The target is a bacterial DUF1858 domain-containing protein: MISKDIEIEELVRTYPFSVKYLMEHGIRCIACGEPIWGTLEEAAKEKGFNAIAIDQFVSEMNQISQEEQKRKANESTHIQTDTLKL

The starting design is a minibinder of 92 residues: GNSNSYYLSDEMLDKMKAQMEKMRREGISEKTLRRIEYIYILILSYLEMQPYSEITVDNLDSFIKKFDDKLRKILKRNLKEFIKEMEKKKNQ

Predicted structure:
């Protein structure tokens, strides 16, 4: 699950959709020609988002992740390591 | 739904995973592969977000400059292939 304390590197690697999501919400994962490092909360605060907005980002990204995990589980009939559904 | 607009294409992800596996077989450590994976996902995501073009072949070195020389050469070569493929799809 995504928390506001998650490192951006782990967030992006584990939840690739987060890059486009964050960019559309004004949080770039590349700044000044370099990848950013640090936590989701740190990056969002640097862009001026308050705690309520950050909690909404986390909640929405977790919802997106759960919906995608459902789809992947249904597509994978070879169920050995992706048993998060049903 | 709208959540589908946030995902990388399956084709791009499959090609990334194939390159990552090749690097693993060549002896690149898991710690280094995690950093490479992060950079791949960032670059591929930005390339798919049109008309956004912050990352190009011409400025690729600035995005990977913090890696040592060996890794930088590997990333530059592999990412050039992705960029060329994206440019071909735009022209179709």
């Amino acid at each position: 699950m995504i928390s506001k304390d998650i490192e951006i590197e782990e967030l992006v690697r584990t939840y690739p959709f987060s890059v486009k999501y964050l960019m559309e919400h004004g949080i770039r994962c590349i700044a000044c020609g370099e990848p950013i490092w640090g936590t989701l909360e740190e990056a969002a605060k640097e862009k001026g988002f308050n705690a309520i907005a950050i909690d909404q980002f986390v909640s929405e990204m977790n919802q997106i992740s759960q919906e995608e995990q459902k789809r992947k589980a249904n597509e994978s009939t070879h169920i050995q390591t992706d048993t998060l559904k049903l | 739904g709208n959540s589908n607009s946030y995902y990388l294409s399956d084709e791009m992800l499959d090609k990334m995973k194939a390159q990552m596996e090749k690097m693993r077989r060549e002896g690149i450590s898991e710690k280094t592969l995690r950093r490479i994976e992060y950079i791949y996902i960032l670059i591929l995501s930005y390339l798919e977000m049109q008309p956004y073009s912050e990352i190009t072949v011409d400025n690729l070195d600035s995005f990977i400059k913090k890696f040592d020389d060996k890794l930088r050469k590997i990333l530059k070569r592999n990412l050039k292939e992705f960029i060329k493929e994206m440019e071909k799809k735009k022209n179709q």

The site combines target helices, which supply Val12, Phe17, Val19, Met23 and Ile64 among charged neighbours, with a loop running from Arg28 to Trp37. The binder lays its second helix across this surface, flanked by its N-terminal loop and the region around its third helix. Every structure and outcome here is a model's prediction, and none comes from experiment. Each change is made to the binder's running best, initially the starting design.

Does p.Tyr46Met show enhanced predicted affinity over the running best? No, diminished. Tyr46, on the second helix, rests against the target's Val19, Met23 and Ile30 and hydrogen-bonds to the backbone of Cys29 and Ile30. Methionine keeps only Met23, so it probably fills this hydrophobic patch poorly.

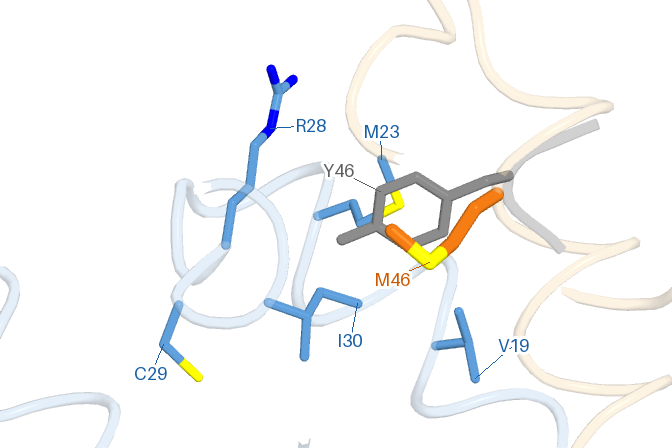
Change p.Tyr46Met near target Val19, Met23 and Ile30, with the old side chain gray, the new one orange and target residues blue. These views use one predicted model apiece and draw its polar contacts as dashes; the description keeps to bonds found in a majority of the models.

Is any binding penalty predicted from p.Tyr46Leu? None, and no bonus either, so tyrosine stays. Leucine also gives up the hydrogen bonds, but its branched side chain still meets the target's Val19, Met23 and Ile30. Covering that patch apparently matters more than the hydroxyl does.

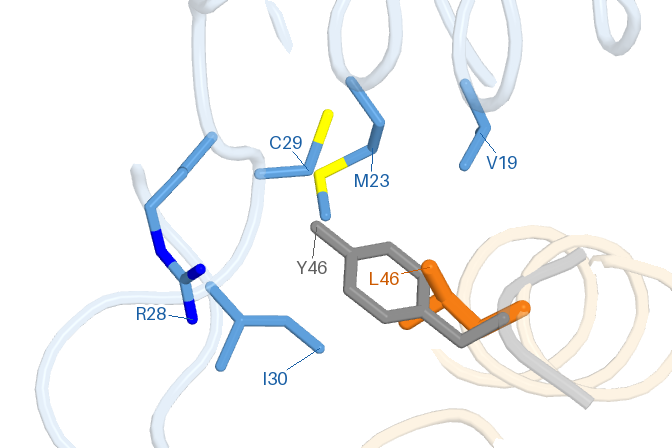
Change p.Tyr46Leu with target Val19, Met23, Cys29 and Ile30.

If p.Arg35Glu were adopted, would it be worth keeping for binding? Not especially; predicted binding hardly moves. Either side chain at this second-helix position only grazes the target's Glu9, which may be why reversing the charge costs so little. Arginine remains.

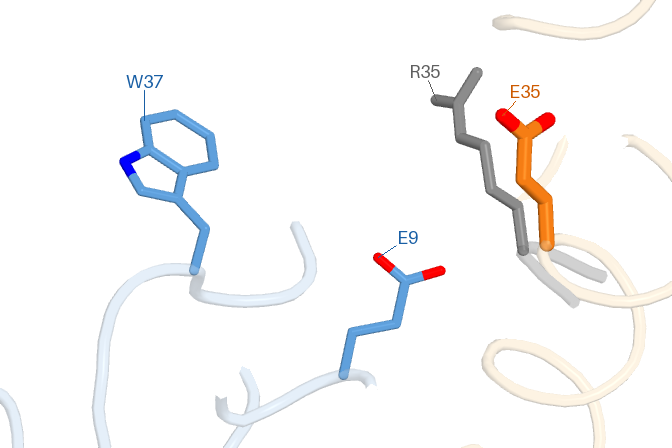
Change p.Arg35Glu with target Glu9 and Trp37.

Is the computed effect of p.Tyr6Thr on affinity positive, negative or null? Null, and it is set aside. Tyr6, in the N-terminal loop, touches the target's Phe17, Lys20, Tyr21 and Ile64 and hydrogen-bonds to Glu24. Threonine merely brushes Lys20, and the binder's Glu48 loses its salt bridge to that lysine. Even an extensive set of contacts can evidently be dispensable.

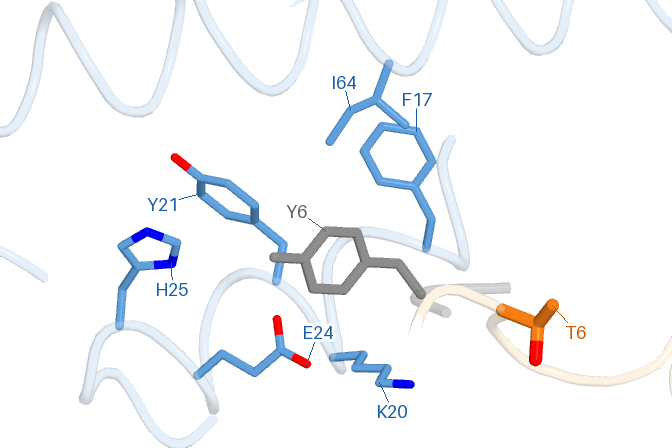
Change p.Tyr6Thr with target Phe17, Lys20, Tyr21, Glu24 and Ile64.

Does p.Tyr6Val enhance modelled affinity? No, it is comparable, and we keep tyrosine. Valine settles against the target's Phe17 and Glu68, while the binder's Tyr7 picks up target Pro16. The loop seems able to rearrange around a small, uncharged residue.

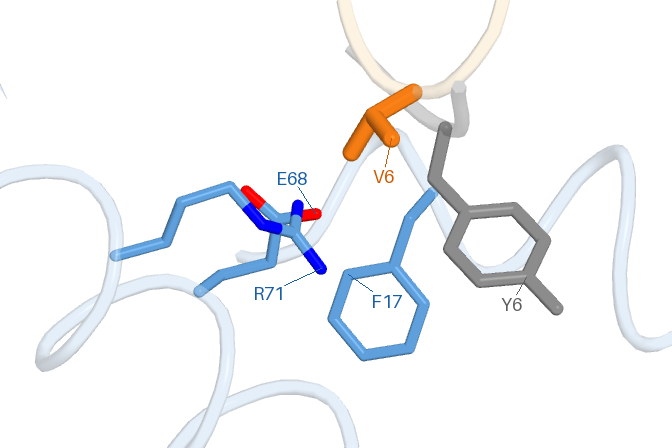
Change p.Tyr6Val with target Phe17, Glu68 and Arg71, the old binder laid onto the new pose.

Should we expect a binding penalty from p.Tyr38His? Yes, a penalty. Tyr38, on the second helix, nestles among the target's Ile8, Glu9, Val12, Pro35 and Trp37 and hydrogen-bonds to the Ile36 backbone. Histidine contacts only Arg13, the pose shifts, and the binder's Ile41 and Leu42 leave target Val12. The smaller, more polar ring probably cannot anchor the helix here.

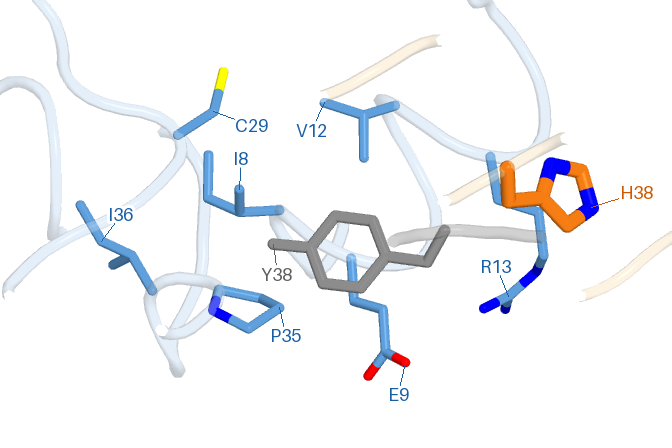
Change p.Tyr38His with target Ile8, Glu9, Val12, Arg13, Pro35 and Ile36.

Would p.Glu30Lys together with p.Arg34Lys be worth keeping? Yes, predicted binding improves, and this mutant becomes the running best. Both lie on the second helix. Position 30 makes no lasting target contact before or after, and Lys34, like the arginine, leans on the target's Arg13 despite their like charges. The binder's Arg35 gains a salt bridge to target Glu9, which may help, but neither change can be credited alone.

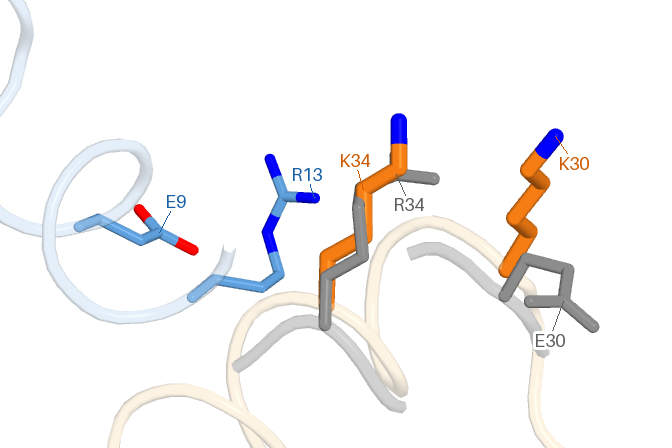
Changes p.Glu30Lys and p.Arg34Lys with target Glu9 and Arg13.

Is the predicted effect of p.Lys66Met positive, negative or null? Strongly negative. Lys66, in a loop after the third helix, now lies against the target's Trp37, whereas methionine only skims Gly33. The binder's Leu42 also loses target Pro35, and its Tyr46 loses the hydrogen bond to Cys29. Removing the charge may unsettle how the binder meets the target loop.

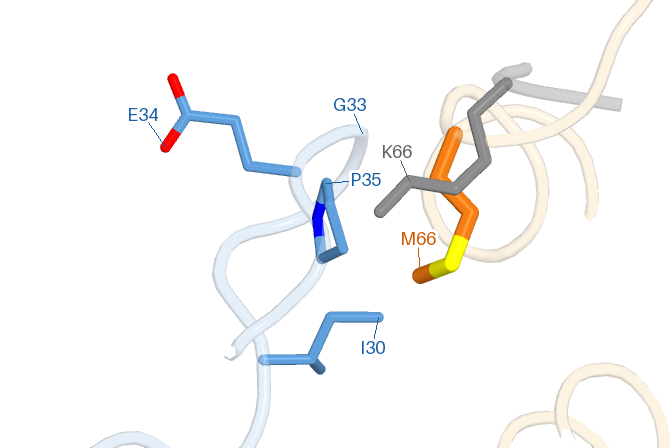
Change p.Lys66Met with target Ile30, Gly33, Glu34 and Pro35, the old binder laid onto the new pose.

Does combining p.Tyr38His with p.Lys66Phe enhance predicted affinity? No, it is greatly diminished. The model cannot place this mutant reliably, so there are no new contacts to read. It replaces both the tyrosine beside the target's Val12 and the lysine beside Trp37. Histidine was already unfavorable alone, but we cannot divide the loss between the changes.

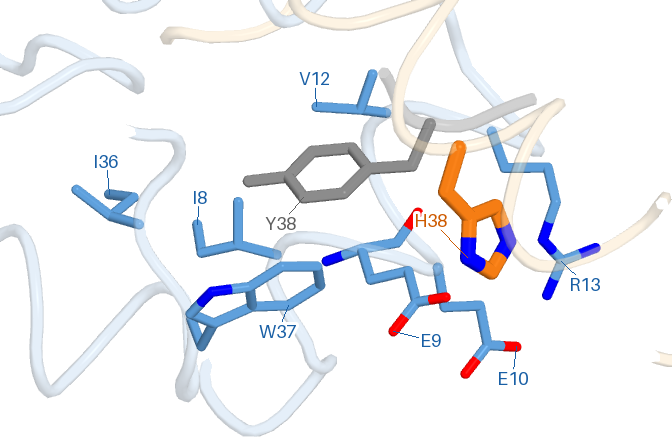
Change p.Tyr38His with target Ile8, Val12, Ile36 and Trp37, the mutant laid onto the earlier design's pose.

Any predicted binding penalty from p.Lys66Leu? Yes, a large one, and again no dependable pose emerges. Like methionine, leucine puts a purely hydrophobic group where lysine met the target's Trp37. With target Glu34 nearby, a positive charge may suit this spot better.

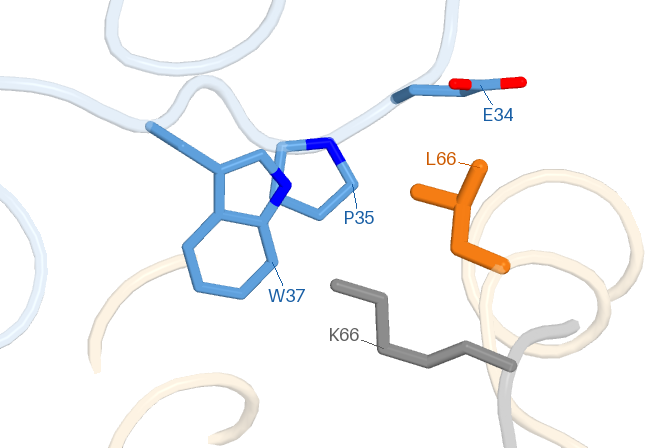
Change p.Lys66Leu with target Glu34, Pro35 and Trp37, the mutant laid onto the earlier design's pose.

Would p.Ser3Tyr be worth adopting? Yes, modelled binding improves, and we carry it forward. In the running best, Ser3 of the N-terminal loop has no stable hold on the target. Tyrosine reaches the target's Ile64 and Glu67 and hydrogen-bonds to Gln63, while the binder's Tyr7 gains contact with Ile64. A long ring with a polar tip plausibly suits this partly greasy, partly polar helix face.

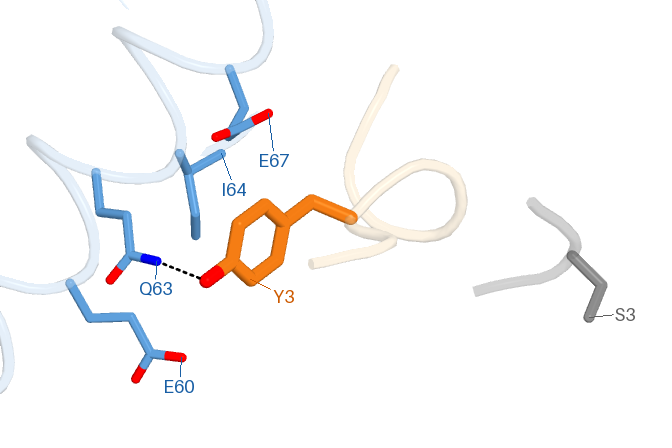
Change p.Ser3Tyr with target Glu60, Gln63, Ile64 and Glu67, the old binder laid onto the new pose.

What is the computed effect on affinity of p.Leu8Tyr with p.Tyr46Arg? Sharply negative, with no trustworthy pose. Leu8, in the N-terminal loop, made only glancing contact with the target's Pro16 and Lys20, while Tyr46 covered Val19, Met23 and Ile30. A charge on that hydrophobic patch could be costly, though the larger ring at position 8 may contribute too.

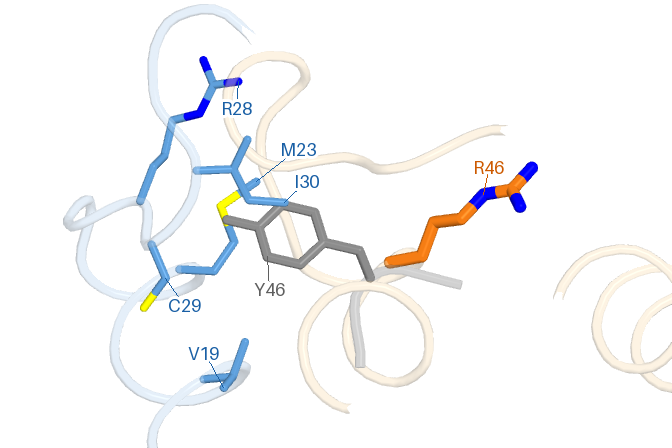
Change p.Tyr46Arg with target Val19, Met23, Arg28 and Ile30, the mutant laid onto the earlier design's pose.

Does p.Tyr6Glu show enhanced predicted affinity? No, diminished. Glutamate holds none of tyrosine's target contacts, and the binder's Tyr3 and Tyr7 lose target Glu67 and Ile64, respectively. Threonine and valine were tolerated, albeit before Tyr3 arrived, so the trouble may be negative charge near the target's Glu24 and Glu68.

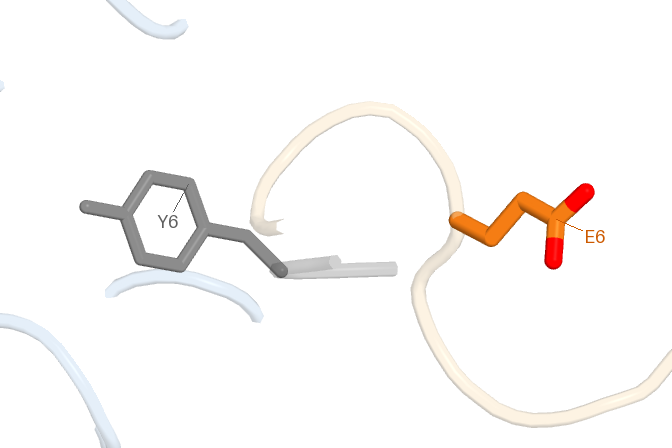
Change p.Tyr6Glu, the old binder laid onto the new pose, with no target residue close enough to be drawn.

Is a binding penalty expected from p.Pro51Met? None; it is a bonus, and this mutant is the new running best. Pro51, in the loop after the second helix, has no persistent target contact. Methionine reaches the target's Met23, likely extending the hydrophobic cover that the binder's Tyr46 and Met49 provide.

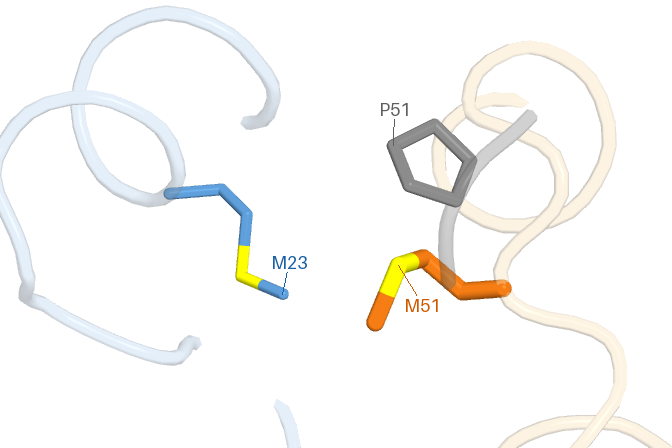
Change p.Pro51Met with target Met23, the old binder laid onto the new pose.

If p.Tyr7Asn were adopted, would it be worth keeping? No, predicted binding declines. Tyr7 lies against the target's Phe17, Ile64 and Glu68, and its backbone hydrogen-bonds to Lys20. Asparagine only brushes Pro16, Phe17 and Lys20, and the binder's Tyr3 loses its hold on target Gln63, Ile64 and Glu67. The ring at position 7 seems to steady the whole loop.

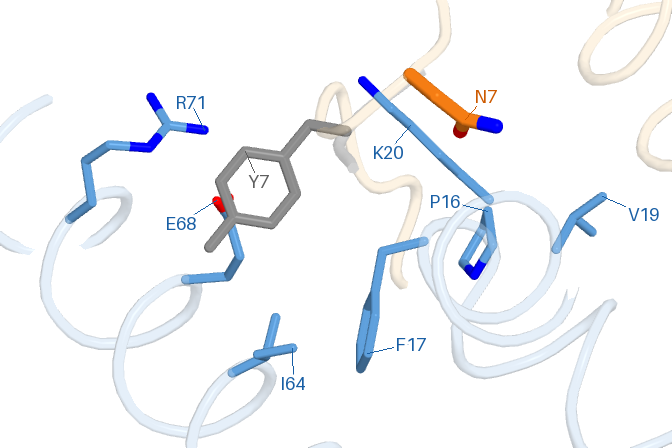
Change p.Tyr7Asn with target Pro16, Phe17, Lys20, Ile64 and Glu68.

On the present running best, is the modelled effect of p.Lys66Met positive, negative or null? Heavily negative once more. Lys66 now only grazes the target's Trp37, and methionine only grazes Pro35. Elsewhere, the binder's Arg35 loses target Trp37 and its salt bridge to Glu9. Such faint direct contacts do not explain so large a drop; lysine may act indirectly, through charge or the binder's own shape.

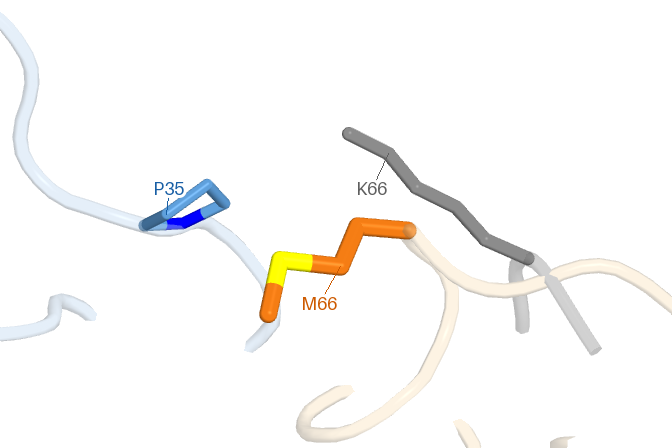
Change p.Lys66Met with target Pro35, the old binder laid onto the new pose.

Does p.Tyr46Trp enhance predicted affinity over the running best? No, it diminishes it. Tryptophan keeps the target's Met23 and Ile30 and reaches Arg28, but loses Val19 and the backbone hydrogen bonds. Methionine also lost Val19, whereas the tolerated leucine kept it, suggesting that fit matters more here than bulk.

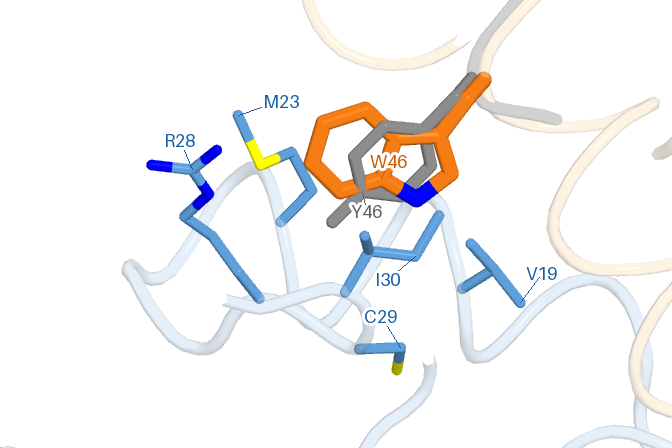
Change p.Tyr46Trp with target Val19, Met23, Arg28, Cys29 and Ile30.

The best design overall carries p.Ser3Tyr, p.Glu30Lys, p.Arg34Lys and p.Pro51Met. It is predicted to bind far better than the starting design, with a confidently modelled interface.

Its sequence is: GNYNSYYLSDEMLDKMKAQMEKMRREGISKKTLKRIEYIYILILSYLEMQMYSEITVDNLDSFIKKFDDKLRKILKRNLKEFIKEMEKKKNQ

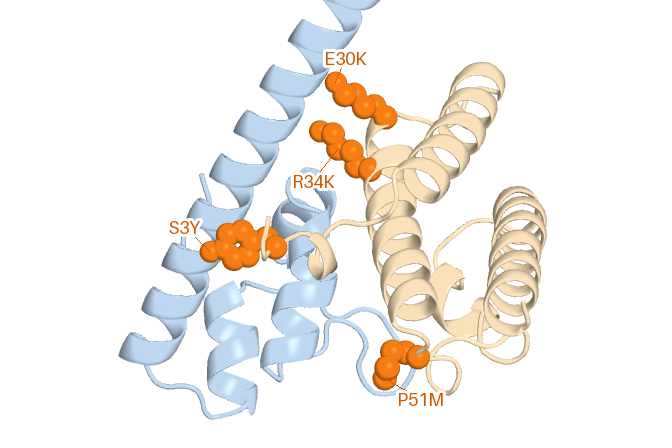
The whole final complex, with the target pale blue, the binder pale orange and side chains that differ from the start as orange spheres.

So what does this target want from a binder? At the centre, the predictions favor tyrosine at binder position 38, reaching the target's Val12, Pro35 and Ile36 backbone, and tyrosine or leucine at 46, spanning Val19, Met23 and Ile30. The binder's Ile41, Leu42, Met49 and Phe63 add hydrophobic contact, though none was varied. At the edges, the predictions favor tyrosines at 3 and 7 against the target's Ile64, and methionine at 51 against its Met23. They also favor keeping lysine at 66, and the lysines at 30 and 34 taken as a pair.

Position 6 tolerated small uncharged residues, and position 35 a charge reversal, though both were tried before Tyr3 and the Arg35 salt bridge appeared. The predictions disfavor glutamate at 6, asparagine at 7, histidine at 38, methionine or tryptophan at 46, and hydrophobic replacements at 66. Arginine at 46 is suspect too, although it was tried only alongside another change.